# Fitting a nanobody to a helical face of a DUF1922 protein

A surface that mixes oily and charged side chains poses a chemical problem: a binder must cover the nonpolar patches without stripping water from charges it cannot pair. The site here, on a DUF1922 domain-containing protein from Methanomicrobiaceae, was such a surface, with leucines and aromatic rings lying among arginines and carboxylates. Every structure and effect below was predicted, with no input from binding measurements.

Target sequence: MYRVIRCPGCQTFTYVDPYQHWKLCHICGEVIDASRAPVYLEVLNHRDADDLICRLESFLNDVGREDLDEDEKSKLRSEYTRWVRSRMT

Starting nanobody: QVQLQESGGGLVQPGGSLRLSCAASGLTLGISDTGWFRQAPGKEREFVAMIKASDGSTDYADSVKGRFTISRDNGKNTVYLQMDSLKPEDTAVYYCAAVFFYDDDYYDESSYTSWGQGTQVTVSS

Computed backbone of the complex, before any changes:
């Protein structure tokens, strides 16, 4: 599973593949410890991660918010699971 | 559980206008792809319009291009369908549908995971 995370230095959204231990933040240059970063959402592939990040950044920017609340995050995770299942036969 | 609720349907004369609304509970439409479908009596449900969450891009069925406009208000968690220059052929039950993640087949109703109950639009003189 790919893990969507936030940079602890600048809060930008990014992701790591299942085997990455470290990631250099493309915005602020912080070296992110992927093993300790809180997971925003686990996704199947990098296409899903890219799409989710784009949607989150666009929405949060439009409404002037820094993050989803915990209920919204919970719904996001459950809706991703439903979406994945709808693609399976 | 996600619930979508359409409103704004009704009876209108040909050439008139209506604005449909789709409101959600338990789902943030601003991070969902949202579409409108319609079903006329005795016909299959058909794609009308969609709006992407990622970049706000839109697409329309050819039969409604230039007459219908889809839009989103993230502050109200609501998606709209502005219907202008209405024709008798637009008479149908209109459904709002949503999916949290992208799908290249957005014209296909099977791509959407959440549906409203529908609102009737009748265009008659």
């Amino acid at each position: 599973m790919y893990r969507v995370i936030r940079c602890p230095g600048c809060q930008t959204f990014t992701y790591v593949d299942p085997y990455q231990h470290w990631k250099l933040c493309h915005i602020c240059g912080e070296v992110i410890d992927a093993s300790r970063a809180p997971v925003y959402l686990e996704v199947l592939n990098h296409r899903d991660a890219d799409d989710l990040i784009c949607r989150l950044e666009s929405f949060l920017n439009d409404v002037g918010r820094e993050d989803l609340d915990e209920d919204e995050k919970s719904k996001l995770r459950s809706e991703y699971t439903r979406w994945v299942r709808s693609r399976m036969t | 559980q996600v619930q979508l609720q359409e409103s704004g349907g009704g009876l209108v004369q040909p050439g008139g206008s209506l604005r449909l609304s789709c409101a959600a509970s338990g789902l943030t439409l601003g991070i969902s792809d949202t579409g409108w479908f319609r079903q006329a009596p005795g016909k299959e449900r058909e794609f009308v319009a969609m709006i992407k969450a990622s970049d706000g891009s839109t697409d329309y069925a050819d039969s409604v291009k230039g007459r219908f406009t889809i839009s989103r208000d993230n502050g109200k968690n609501t998606v709209y369908l502005q219907m202008d220059s209405l024709k008798p052929e637009d008479t149908a039950v209109y459904y709002c549908a949503a999916v949290f993640f992208y799908d290249d087949d957005y014209y296909d109703e099977s791509s959407y995971t959440s549906w409203g109950q529908g609102t009737q639009v009748t265009v008659s003189s």

Residues are numbered sequentially along each chain, not by an antibody scheme. All three of the binder's CDR loops met the target, and its framework residue Asn74 packed on the target's Phe59 and hydrogen-bonded to Asp62. Each candidate was made from, and compared with, the best design so far. Mutated residues always belong to the binder.

## Ile31→Leu, Asp33→Trp and Phe101→Met

In CDR1, Ile31 packed on the target's Arg55 and Phe59, with a backbone hydrogen bond to Arg55, while Asp33 formed a salt bridge with that arginine. In CDR3, Phe101 lay against the target's Leu52, Tyr80 and Trp83.

Predicted binding after these mutations was stronger, and all three were carried forward. Leu31 kept the old contacts and added the target's Leu56 and Leu68, Trp33 packed on Arg55, and Met101 rested on Trp83. The binder's Tyr102 lost its hold on the target's Arg47. Broader nonpolar packing may have outweighed the lost polar bonds, but no mutation could be credited alone.

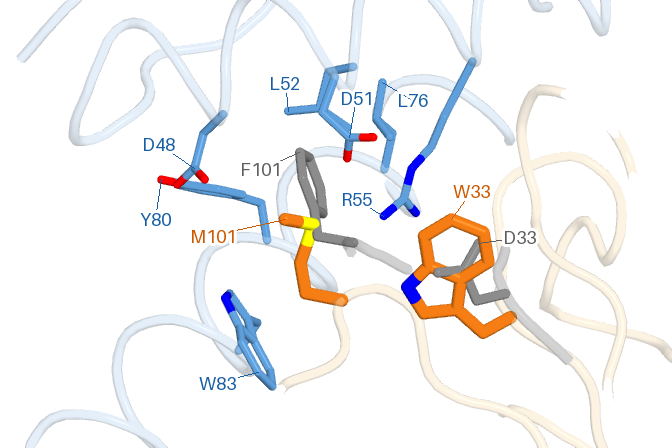
Phe101→Met and Asp33→Trp near the target's Leu52, Arg55, Tyr80 and Trp83, with old side chains gray, new ones orange and target residues blue. Throughout, dashed lines are the polar contacts of just the one model drawn; a bond that most other predictions lack is treated as absent in the text.

## Ser54→Thr

Ser54, in CDR2, packed on the target's Cys54 and Arg55. Against the target, threonine made for a worse predicted binder. It kept only the Arg55 contact, perhaps because its branched side chain fitted less easily beside the helix.

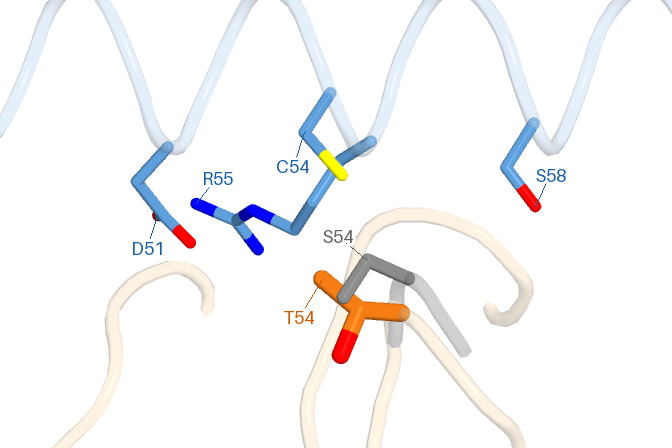
Ser54→Thr beside the target's Cys54, Arg55 and Ser58.

## Thr28→Gln

Thr28, in CDR1, rested on the target's Phe59. With glutamine in place, computed binding fell, although Gln28 kept that contact and added a hydrogen bond to the target's Glu72. An exposed hydrogen bond competes with water and may not repay the cost of immobilizing a flexible side chain.

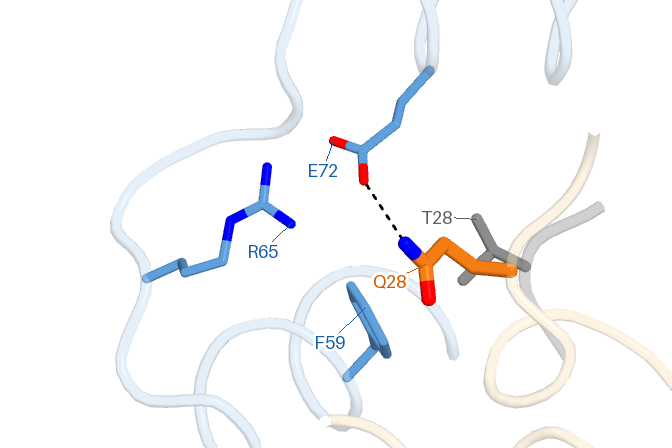
Thr28→Gln with the target's Phe59, Arg65 and Glu72.

## Phe100→Met

Phe100, in CDR3, packed on the target's Leu52, Leu76, Glu79 and Tyr80, and its backbone hydrogen-bonded to Arg55. Think of methionine here as a predicted upgrade to binding; it joined the best design so far.

Met100 retained the hydrogen bond and the packing on Leu76 and Glu79 but gave up the rest, and the binder's Leu27 left Glu79. These losses did not explain the gain, though a flexible chain may have settled more comfortably than a rigid ring.

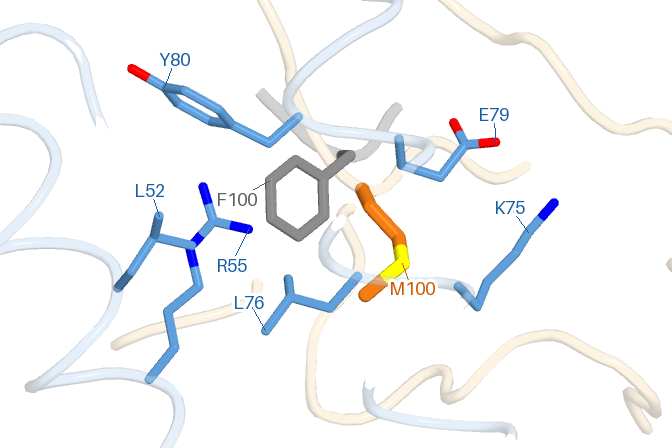
Phe100→Met among the target's Leu52, Arg55, Leu76, Glu79 and Tyr80.

## Asp103→Ile

Asp103, in CDR3, formed a salt bridge with the target's Arg87. The bottom line on isoleucine was much poorer predicted binding. Ile103 found no lasting partner, and new contacts from the binder's Tyr102 to the target's Asp48 and Trp83 did not compensate. Losing the charge pair was a likely cause.

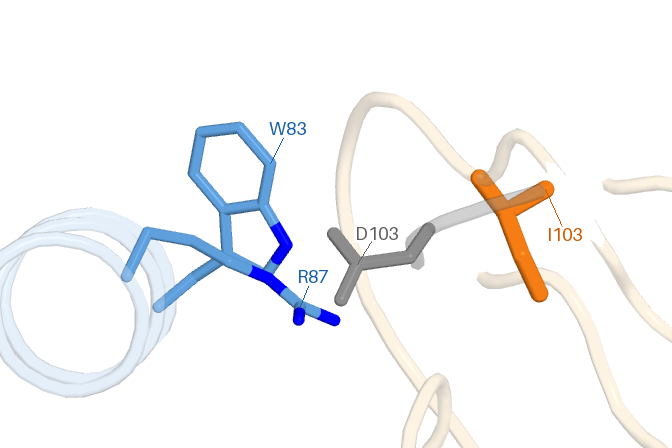
Asp103→Ile near the target's Trp83 and Arg87.

## Gly30→Leu, Ala53→Glu and Met100→Gln

Gly30, in CDR1, only grazed the target's Phe59, and Ala53, in CDR2, packed on Arg55. Met100 held Arg55 through its backbone and Leu76 and Glu79 through packing.

Modelled binding after these mutations was far weaker. The nanobody shifted, placing Leu30 on the target's Lys75, Leu76 and Glu79. Glu53 had no consistent contact, Gln100 merely brushed Glu79, and the binder's Leu31 stopped packing on Arg55 and Leu56. The central packing seemed disrupted, but blame could not be apportioned.

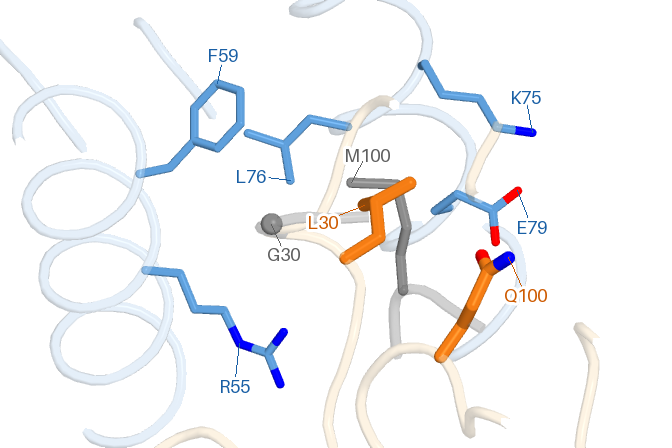
Met100→Gln and Gly30→Leu with the target's Arg55, Phe59, Lys75, Leu76 and Glu79.

## Thr28→Leu

The binder's Thr28 still lay on the target's Phe59. Leucine made for an essentially unchanged predicted binder, so threonine stayed. Leu28 packed on both Phe59 and Glu72. Like glutamine, it reached the glutamate without benefit, suggesting that extra reach offered little here.

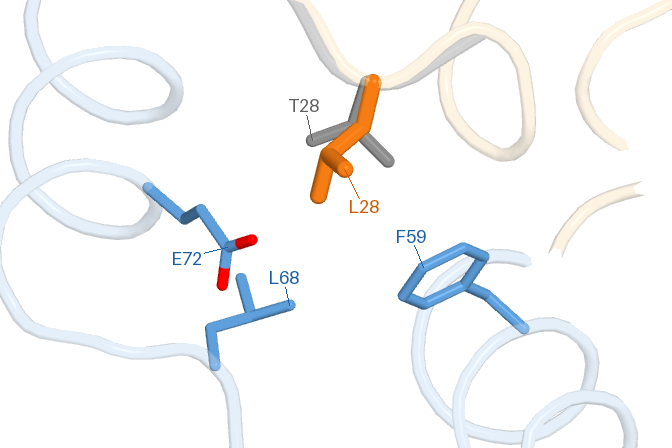
Thr28→Leu beside the target's Phe59, Leu68 and Glu72.

## Gly30→Leu

Gly30, lightly touching the target's Phe59, was now mutated alone. With leucine in place, predicted binding fell sharply, even though Leu30 packed on Phe59. The contacts offered no explanation. Glycine permits backbone angles that other residues resist, and CDR1 may have needed that freedom.

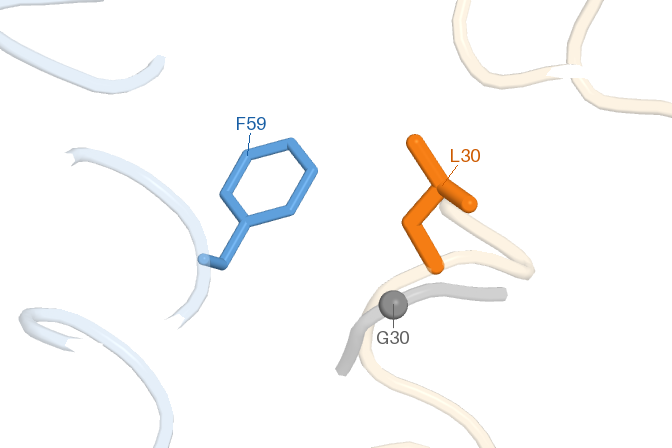
Gly30→Leu next to the target's Phe59.

## Leu27→Glu, Tyr102→Glu and Asp103→Gln

Leu27, in CDR1, packed on the target's Lys75. In CDR3, Tyr102 skimmed the target's Trp83 and Asp103 paired with Arg87.

Together these mutations were a large downgrade to computed binding. Glu27 had no stable contact, Glu102 sat near the target's negatively charged Asp51, and Gln103 only brushed Trp83. Lost packing, charge repulsion and the missing salt bridge could each have contributed.

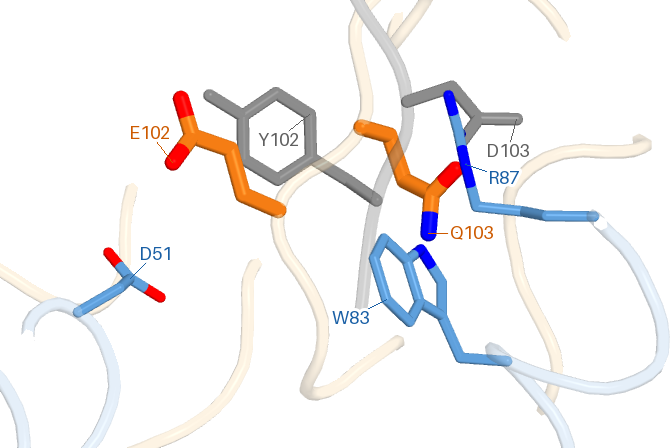
Asp103→Gln and Tyr102→Glu near the target's Asp51, Trp83 and Arg87.

## Met101→Tyr

In the best design so far, Met101 packed on the target's Leu52, Tyr80 and Trp83. The bottom line on tyrosine was far poorer predicted binding, with no reliable pose from which to read contacts. Phenylalanine had fitted here in the starting design, so a ring alone was not an obvious obstacle. The hydroxyl may have been hard to bury, or the intervening mutations may have left less room.

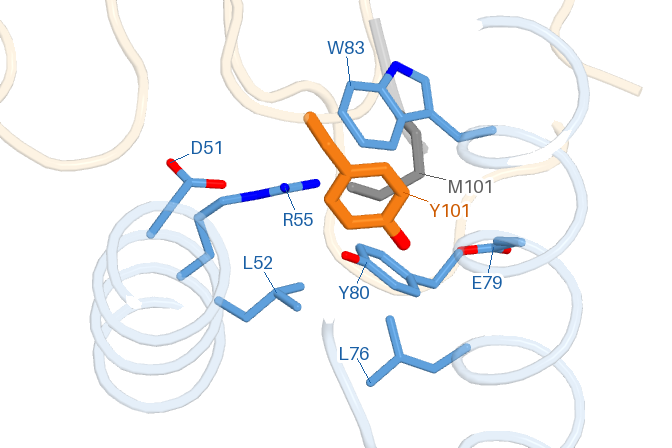
Met101→Tyr with the target's Leu52, Tyr80 and Trp83.

## Gly26→Ala

Gly26, in CDR1, made only glancing contact with the target's Lys75. Expected binding after the change to alanine was much weaker. The pose moved: Ala26 grazed Phe59, and the binder's Leu27 took up Phe59, Leu68 and Glu72. Meanwhile Thr28 lost Phe59, Leu31 lost Leu68 and Ala53 lost Arg55. So much movement from one methyl group suggested that this glycine shaped the loop.

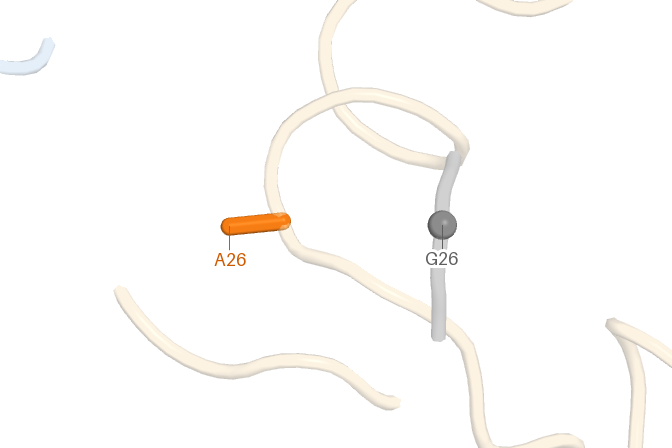
Gly26→Ala, with the old binder laid onto the new pose and no target residue close enough to draw.

## Leu31→Ile, Asp103→Glu and Thr113→Asn

Leu31 touched the target's Arg55, Leu56, Phe59 and Leu68, with its backbone bonded to Arg55. Asp103 paired with Arg87, and Thr113, in CDR3, packed on Arg82.

Against the target, this trio made for a far worse predicted binder, and no trustworthy pose emerged. Each mutation was chemically modest, so side-chain shape and length may have mattered, but their effects could not be separated.

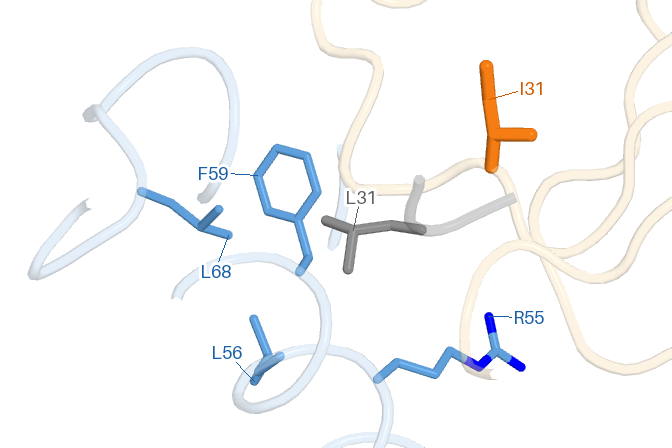
Leu31→Ile, with the variant laid onto the earlier design's pose beside the target's Arg55, Leu56, Phe59 and Leu68.

## Ala53→Ser

The methyl group of the binder's Ala53 rested on the target's Arg55. With serine in place, modelled binding dropped steeply. Ser53 kept the packing and even added a hydrogen bond to Arg55. Removing water from the hydroxyl may have cost more than the bond returned.

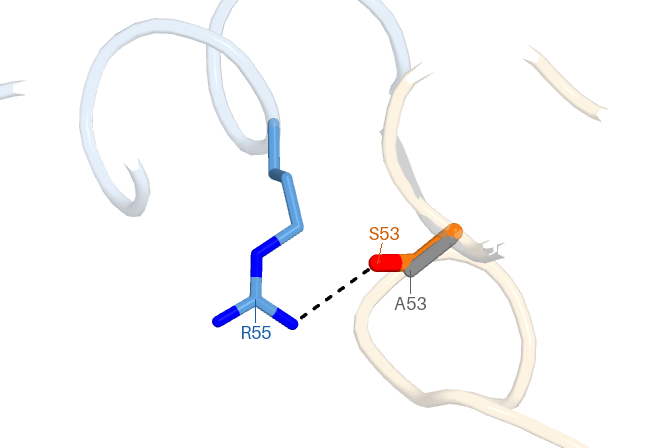
Ala53→Ser against the target's Arg55.

## Gly26→Ile, Leu27→Asn and Thr113→Ala

Gly26 grazed the target's Lys75, Leu27 packed on it, and Thr113 lay against Arg82. Think of this combination as a major predicted downgrade.

The nanobody shifted, with Ile26 on the target's Glu72, Ala113 on Glu79 and Arg82, and Asn27 making only faint contacts. Thr28, Leu31 and Ala53 lost the same partners as after Gly26→Ala. That resemblance pointed toward the glycine, without clearing the other mutations.

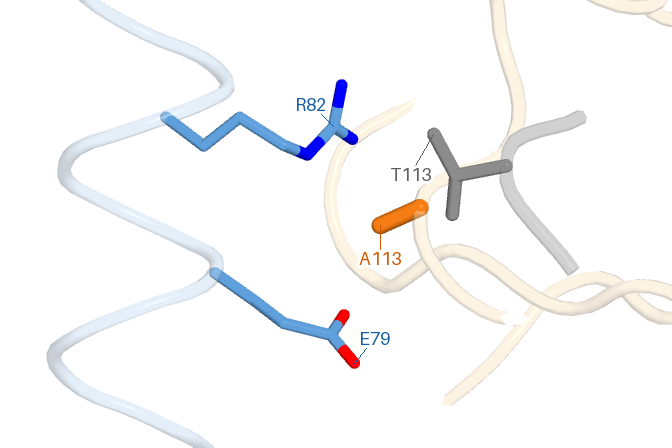
Thr113→Ala beside the target's Glu79 and Arg82.

## Ala53→Pro

The binder's Ala53 still packed on the target's Arg55. The bottom line on proline was improved predicted binding, and it was kept. Pro53 touched the same arginine, so no new partner explained the gain. Its ring may have stiffened CDR2 while offering a nonpolar surface, consistent with the poor showing of serine and of the glutamate-containing candidate.

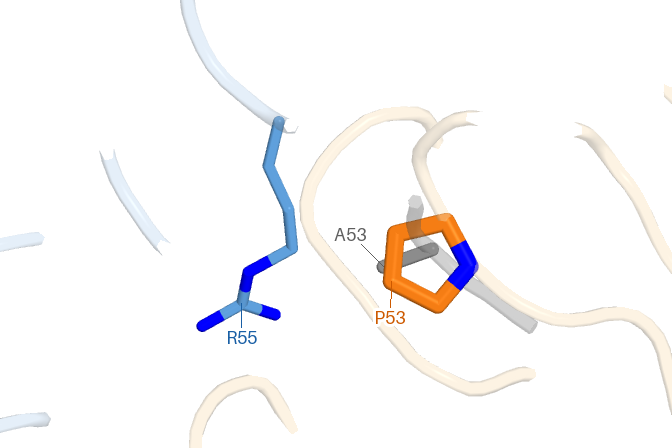
Ala53→Pro against the target's Arg55.

## Thr113→Val

By now the binder's Thr113 only skimmed the target's Glu79 and Arg82. Predicted binding after the change to valine was weaker. Val113 made the same faint contacts, while the binder's Val2 gained Lys75 and its Ser54 lost a backbone hydrogen bond to the target's Ser58. That distant loss may have mattered, though the local contacts explained little.

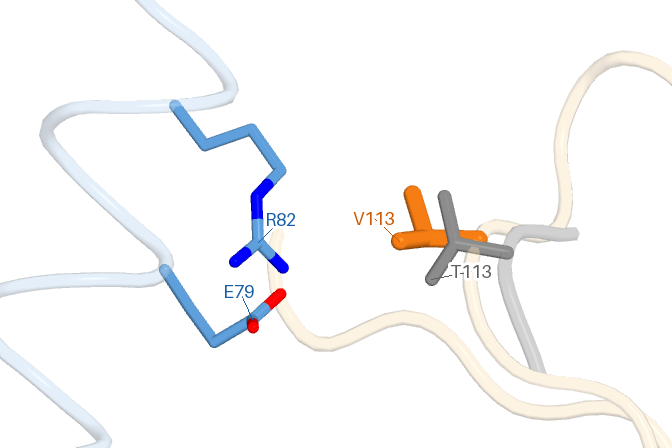
Thr113→Val near the target's Glu79 and Arg82.

## What this target wanted from a binder

The best design overall carried Ile31→Leu, Asp33→Trp, Ala53→Pro, Phe100→Met and Phe101→Met. It had a confidently modelled interface and was predicted to bind far better than the start.

Final nanobody: QVQLQESGGGLVQPGGSLRLSCAASGLTLGLSWTGWFRQAPGKEREFVAMIKPSDGSTDYADSVKGRFTISRDNGKNTVYLQMDSLKPEDTAVYYCAAVMMYDDDYYDESSYTSWGQGTQVTVSS

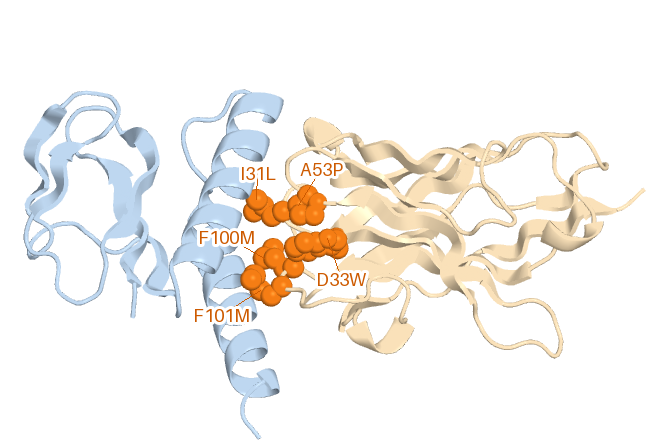
The final complex, with the target pale blue, the binder pale orange and side chains that differ from the start shown as orange spheres.

The predictions favored nonpolar packing around the target's Arg55, with hydrogen bonds to it supplied by the backbone at binder positions 31 and 100. Leu31 also covered the target's Leu56, Phe59 and Leu68, while Pro53 and the small Ser54 lay against the arginine. Flexible methionines suited positions 100 and 101, the first on the target's Leu76 and Glu79, the second on Tyr80 and Trp83. The binder's Thr28 and Asn74 flanked Phe59, and its Leu27 rested on Lys75.

The predictions also favored keeping the binder's Gly26, Gly30, Thr113 and Asp103, although the Asp103 salt bridge was not among the final design's steady contacts. They argued against polar side chains at position 53, threonine at 54 and tyrosine at 101. Added side-chain hydrogen bonds at 28 and 53 both came with weaker computed binding, so a new contact was not in itself a sign of a better design.